Side-chain replacements in a minibinder against DNA polymerase III subunit chi

The target is DNA polymerase III subunit chi from Echinimonadaceae.

Target sequence: MAASAHFVLMDQGNDEEQTEGSAPFALAAHLQLAATLCINYQQRGLKLHVLVDSAEQAEFIDDQLFAAPLEQFVPHAQSQFAPRYGAPVMISTSEPTNFVPLLINLSAKGPSNTVKCRHILDLVPTQTDLKQQARDRYRLYQSYGLAPTTGSEQQLPAFN

Starting binder sequence: GRIRRTAVIKKEELQELLLEELEELHKKKPGFNVRIIGSPDEIAVQIVGNPDLIEELKEIIEEFEELDR

Predicted starting complex, target first:
């Protein structure tokens, strides 16, 4: 179902988020990046689905988008609150029920091979366990028949 | 700086129309954002933005709340 998968290699210069005991949530840095990616891709006109593992992660993304700079209009909803037509950014612990151009994956296991999206955007955090989970998802996407790509935070795909 | 206003709009069709109108207004006057939230009683459209712009949005919000009754 998906046509591509891309992994964003997170910058290693953010030591405060990578230091032991510095943040209450081990996933905070890539959740923040995912929210930034939502804003960037929504400004390009793409509807998005953000796939997370928990209600707490969904609330974090919701709050980050709501706190975005006011020049950047980012209407969003967690899927249980969204209208039937959806919001430009949907946040859920479940895969999209309707086709979306772009899925941003924050789940450890990754979306299924039948996921209703064109493009999967995934992240490679610097923390060792999260990086290994990303490698496992990379191999999972290969098993779907995709040829995953990688790039820095400065090399984001356009997703035409 | 920023203040919040919540519009309790129960009818999905009116929520969608409000969001469309807010999107068009934002193109002309960027200075607010919006989300759909859950509440103990019902789902609502929450708007955050510059105080003077939120005051301008008040009439639009009140019109949709009236239509929702």
């Amino acid at each position: 179902m998906a046509a591509s998968a891309h992994f964003v290699l997170m910058d290693q210069g953010n030591d405060e988020e990578q230091t032991e005991g510095s943040a209450p949530f081990a996933l905070a840095a890539h959740l923040q990046l995912a929210a930034t990616l939502c804003i960037n891709y929504q400004q390009r006109g793409l509807k998005l689905h953000v796939l997370v593992d928990s209600a707490e992660q969904a609330e974090f993304i919701d709050d980050q988008l709501f706190a975005a700079p006011l020049e950047q209009f980012v209407p969003h909803a967690q899927s249980q609150f969204a209208p039937r037509y959806g919001a430009p950014v949907m946040i859920s612990t479940s895969e999209p029920t309707n086709f979306v151009p772009l899925l941003i994956n924050l789940s450890a296991k990754g979306p299924s091979n039948t996921v209703k999206c064109r493009h999967i955007l995934d992240l490679v955090p610097t923390q060792t366990d999260l990086k290994q989970q990303a490698r496992d998802r990379y191999r999972l996407y290969q098993s779907y028949g995709l040829a995953p790509t990688t790039g820095s935070e400065q090399q984001l795909p356009a997703f035409n | 700086g920023r203040i919040r206003r919540t519009a309790v709009i129960k009818k999905e069709e009116l929520q969608e129309l409000l969001l469309e109108e807010l999107e068009e207004l934002h193109k002309k006057k960027p200075g607010f954002n919006v989300r759909i939230i859950g509440s103990p009683d019902e789902i609502a459209v929450q708007i955050v933005g510059n105080p003077d712009l939120i005051e301008e949005l008040k009439e639009i919000i009140e019109e949709f709340e009236e239509l929702d009754r």

Every structure and outcome here was predicted by computer, and none was measured in an assay.

When R2K and I36M were introduced, the predicted complex was much weaker. In the parent sequence, loop residue Arg2 had hydrogen-bonded to the backbone of target Ala67 and Ala68, while strand residue Ile36 lay against target Ala77, Phe81 and Pro83. Lysine offers fewer hydrogen-bond donors and methionine is more flexible, but the mutant could not be placed reliably, leaving the cause open.

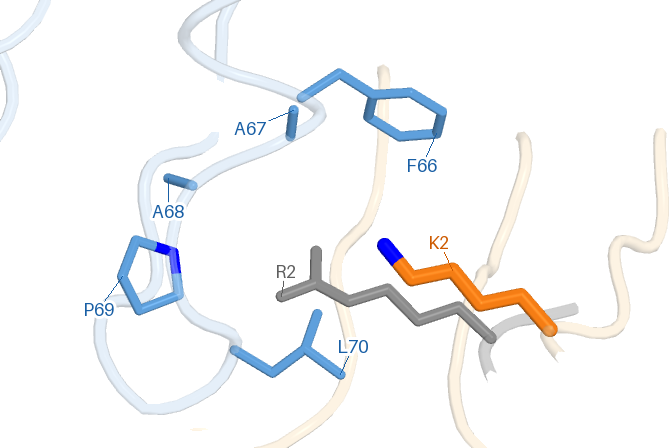
R2K on the parent's pose near target Ala67, Ala68 and Leu70, with the old side chain gray, the new one orange and target residues blue. Each close-up shows one of several predicted models, with close polar atoms joined by dashes; only those that persist from model to model count as bonds in the text.

All told, the I36Y/N50Y mutant was predicted to bind more strongly, and it became the parent sequence. Tyr36 kept the backbone hydrogen bond to target His76, gave up Phe81 and reached Ala87. Loop residue Asn50 had only grazed target Leu70, whereas Tyr50 rested against it and hydrogen-bonded to Glu71. Tyrosine's broad ring and hydroxyl plausibly suit both sites, though either replacement could have supplied the gain.

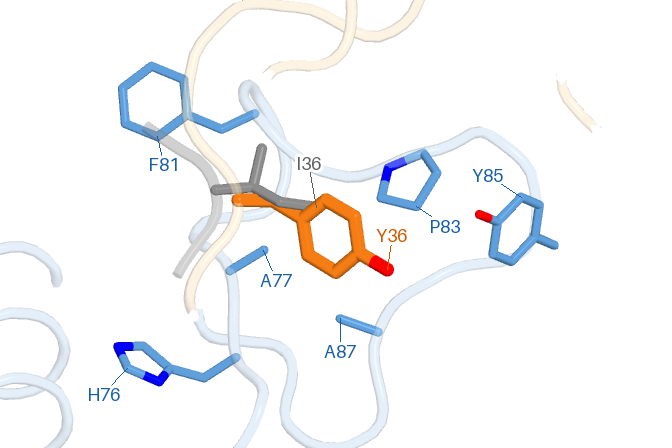
I36Y beside target His76, Ala77, Phe81, Pro83 and Ala87.

Against the target, I47V/V48I performed far worse than the parent sequence in the prediction. On the binder's third strand, Val48 had sat against target Phe66, with Ile47 at the fringe. Moving a methyl group between these neighbors may have disturbed the fit, but no dependable complex emerged.

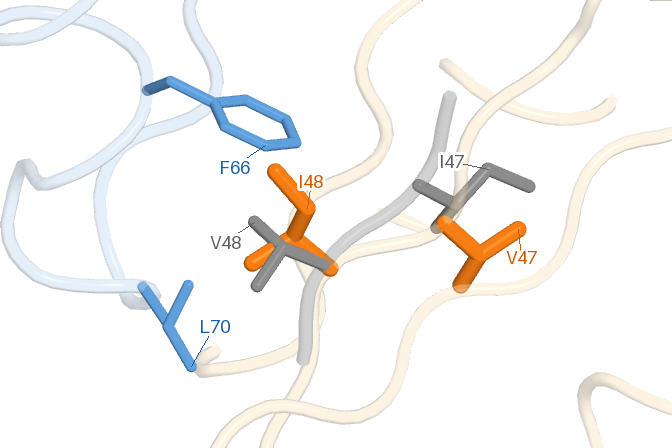
V48I and I47V on the parent's pose near target Phe66 and Leu70.

With R4K, Y36F and Q46E, the modelled complex was about as tight as before. Lys4 and Glu46 met target Phe66 as their predecessors had, and Phe36 kept the tyrosine's contacts while adding target Phe81. The hydroxyl at binder position 36 therefore seemed dispensable here. The parent sequence stayed unchanged.

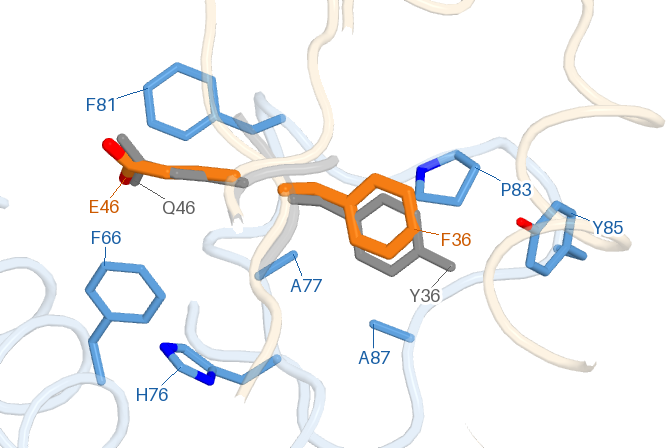
Y36F and Q46E with target Phe66, His76, Phe81 and Pro83.

Overall, R4D/Y36N/I43G was expected to bind far more weakly. It reversed a charge beside target Phe66, removed the ring lying on target Ala77, Pro83 and Ala87, and deleted a side chain near Phe81. Lost nonpolar surface is a reasonable explanation, although the mutant's position was too uncertain to check.

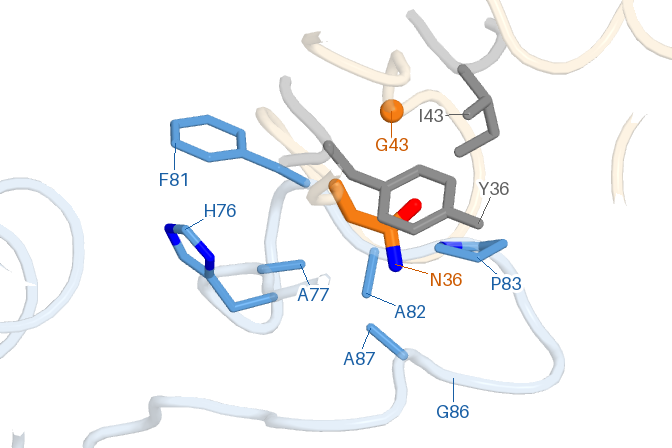
Y36N and I43G on the parent's pose near target Ala77, Phe81 and Pro83.

F32H/R69Q fared much worse than the parent sequence in the model. Binder Phe32, on the second strand, had leaned on target Phe73, but His32 merely brushed Leu70. Binder position 69 had no lasting contact either way. Losing Phe73 may have mattered in this mutant, as may the loss of binder His26 against target Gln72.

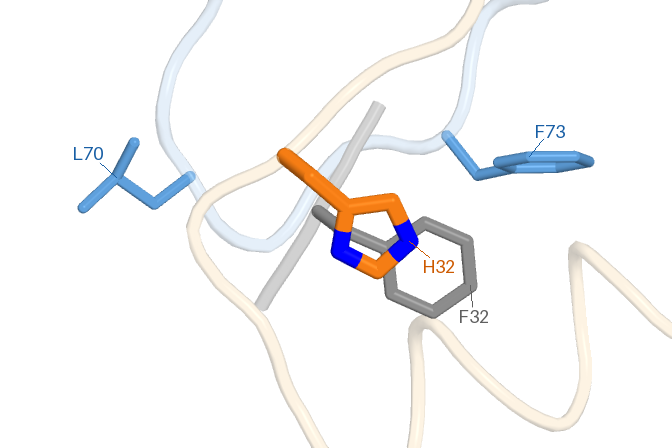
F32H beside target Leu70 and Phe73.

Introducing R2V, S39A and G49K made the predicted complex much weaker, with no trustworthy placement. Valine cannot supply Arg2's side-chain hydrogen bonds to the target backbone, and lysine added bulk where binder Gly49 had skirted target Leu70. Either could have hurt, while binder Ser39 had no consistent contact to lose.

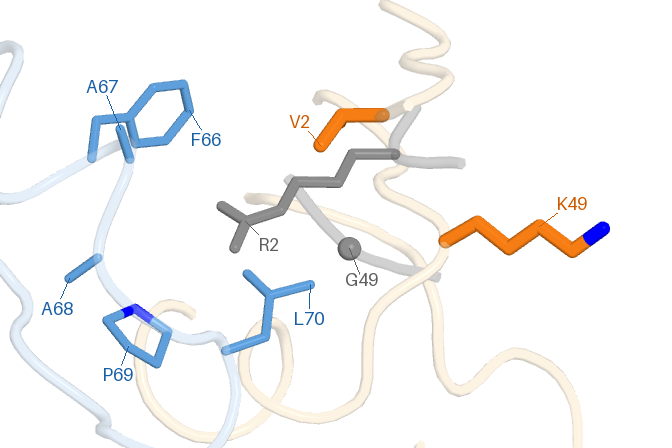
R2V and G49K on the parent's pose near target Ala67, Ala68 and Leu70.

Taken together, I37R, P40L and V48I were predicted to weaken binding greatly. Binder Ile37 and Pro40 had been marginal contacts of target Phe81 and Gln80, respectively, and Val48 again grew beside target Phe66. The binder's own fold may have suffered, but without a credible complex that remains a guess.

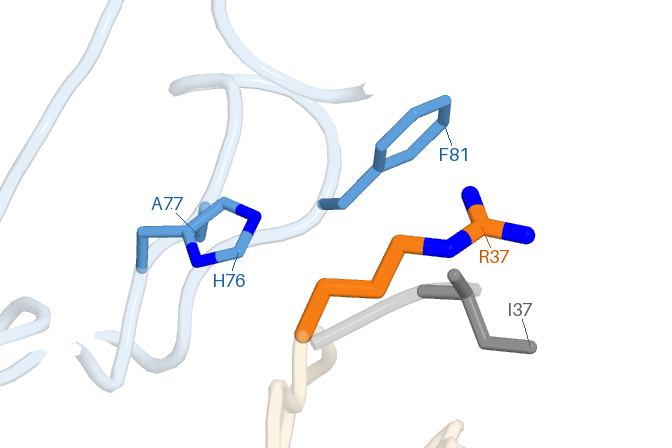
I37R on the parent's pose near target His76, Ala77 and Phe81.

R4K/L19Y scored far below the parent sequence in the prediction. Lys4 still met target Phe66. In the first helix, Leu19 had touched target Phe73 and Pro75, whereas Tyr19 touched Pro75 and Pro88. Binder Val34 also lost target Pro75. Since R4K had appeared in a neutral mutant, a poorly fitting tyrosine was the likelier cause.

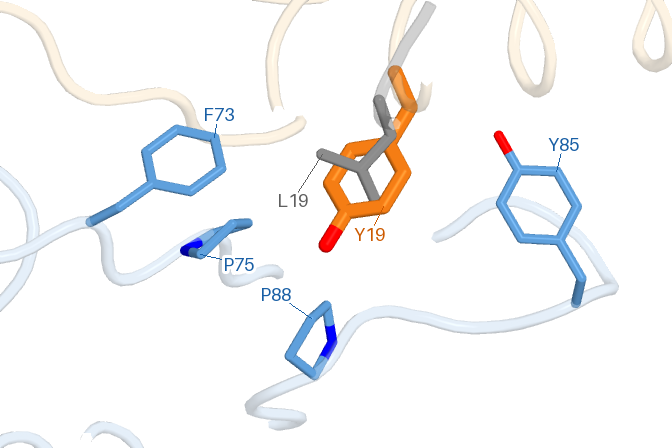
L19Y among target Phe73, Pro75, Tyr85 and Pro88.

When E16M, S39V and Y50N were introduced, the computed complex was essentially no different, and they were not kept. Helix residue Met16 stayed against target Tyr85 and added a hydrogen bond through its backbone, and Val39 stayed off the interface. Asn50 lost the bond to target Glu71 and most contact with Leu70. Either binder Tyr50 contributed little or the other replacements compensated.

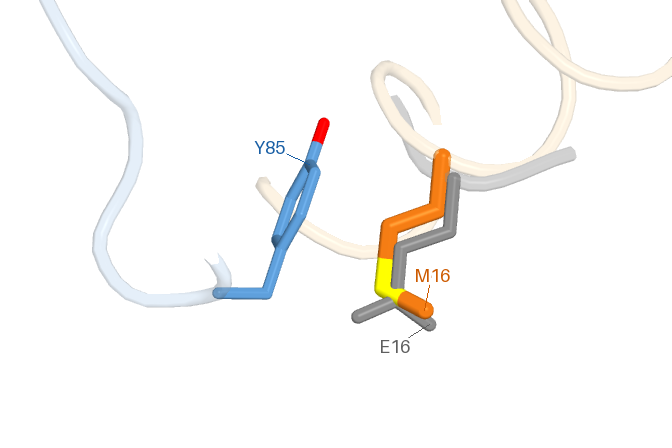
E16M beside target Tyr85.

All told, F32H/V34A/Q46E was predicted to bind more strongly, and it became the new parent sequence. This time His32 held onto target Phe73, and Glu46 remained on Phe66. Strand residue Val34 had pressed against target Phe73 and Pro75, which Ala34 only skimmed. Meanwhile, binder Leu22 gained target Phe73, Tyr36 gained Phe81, and Glu12 regained Pro83. The smaller alanine may have let its neighbors settle closer, but no mutant tested it alone.

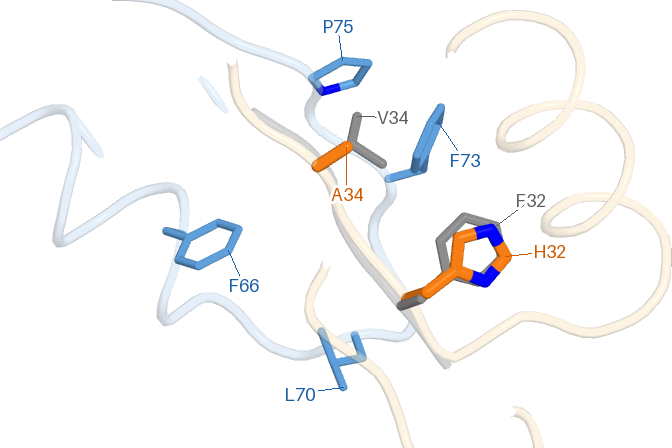
V34A and F32H near target Phe66, Leu70, Phe73 and Pro75.

Against the target, L19I/I47V/V48I was modelled as worse than this parent sequence. Ile19 still met target Pro75, Ile48 still met Phe66, and Val47 remained peripheral. The contacts did not explain the decline.

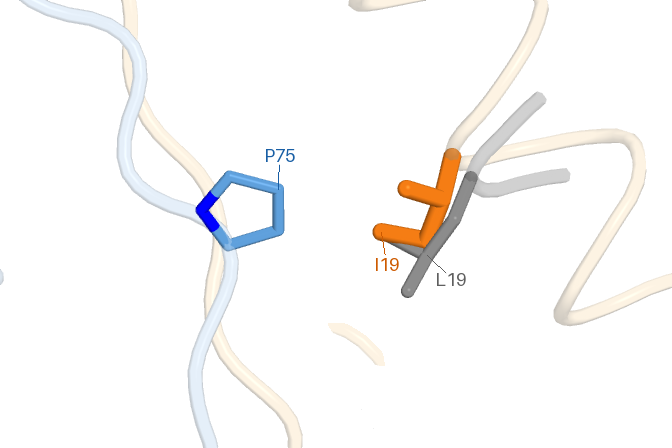
L19I beside target Pro75.

With E13D, G38E and I47V, the predicted complex was far weaker. Asp13 came faintly into range of target Arg84, Glu38 made fuller contact with target Phe81 than glycine had, and Val47 stayed at the edge of Phe66. The added contact brought no net benefit, perhaps because a carboxylate is a poor partner for an aromatic face.

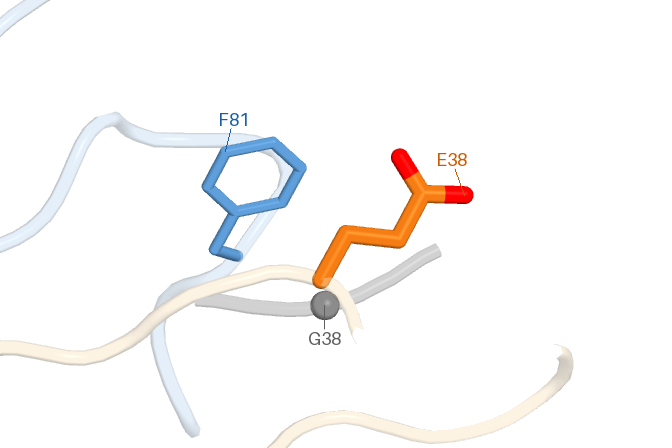
G38E beside target Phe81.

On balance, G38E/E59P was expected to bind more weakly. Glu38 again lay against target Phe81, consistent with the same mismatch. However, binder position 59 sits in the second helix, away from the target, where proline could have strained the fold.

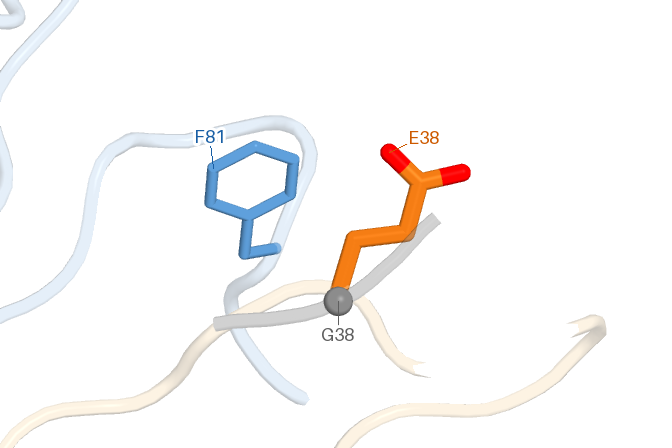
G38E next to target Phe81.

E12K/N33S/I37F performed far worse than the parent sequence in the model and yielded no reliable arrangement. Binder Asn33 had hydrogen-bonded to the backbone of target Leu65 and Val74, which serine may be too short to bridge. Binder Glu12 had bonded to the backbone of target Arg84, whose charge could repel lysine. Phe37 also added bulk near target Phe81, so the effects could not be separated.

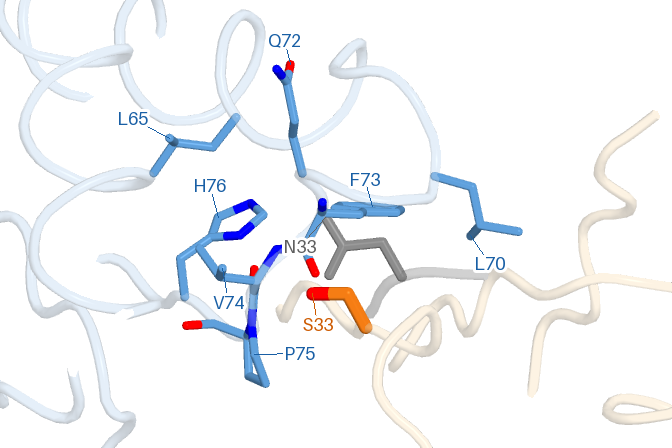
N33S on the parent's pose near target Leu65, Gln72 and Val74.

When L19I and G31L were introduced, the predicted complex was much weaker and its geometry uncertain. Loop residue Gly31 had formed a backbone hydrogen bond with target Leu70, possibly in a conformation that leucine disfavors. Ile19, beside target Pro75, had appeared in an earlier weakened mutant and may have contributed.

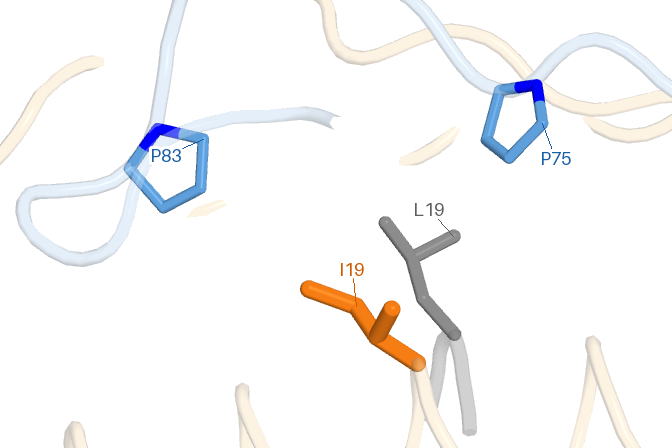
L19I on the parent's pose near target Pro75 and Pro83.

The best design overall carried F32H, V34A, I36Y, Q46E and N50Y. It had a confidently modelled interface and was predicted to bind far better than the starting binder.

Final binder sequence: GRIRRTAVIKKEELQELLLEELEELHKKKPGHNARYIGSPDEIAVEIVGYPDLIEELKEIIEEFEELDR

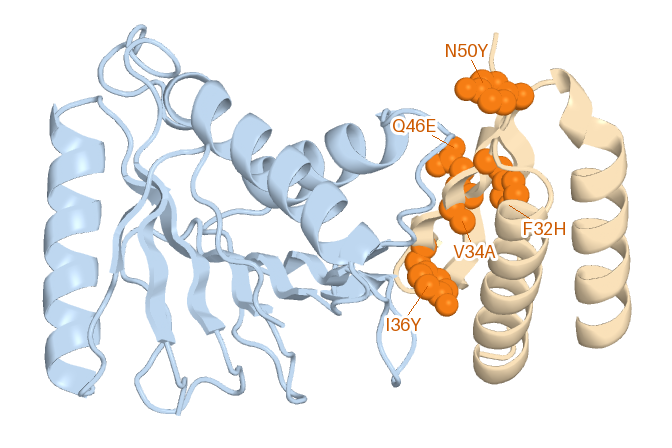
The final complex, with the target pale blue, the binder pale orange and side chains that differ from the start as orange spheres.

The predictions favor a binder whose second strand pairs with target His76 and carries an aromatic ring, tyrosine or phenylalanine, at position 36 against target Ala77, Phe81, Pro83 and Ala87. They also favor covering target Phe73 with binder Leu22, Glu23, His26 and a ring at 32, where histidine succeeded only alongside Ala34 and Glu46. Target Phe66 suited valine at binder position 48, arginine or lysine at 4, and glutamine or glutamate at 46. The best model retained hydrogen bonds to the target backbone from binder Arg2, Glu12, Gly31 and Asn33, plus salt bridges from Arg35, never replaced, to target Asp62 and Asp63.

The predictions argue against replacing those hydrogen-bonding residues or binder Leu19 and Ile37, and against Asn36, Glu38, Val47 and Ile48 in the binder. Each was tried only in combination, so these warnings are provisional.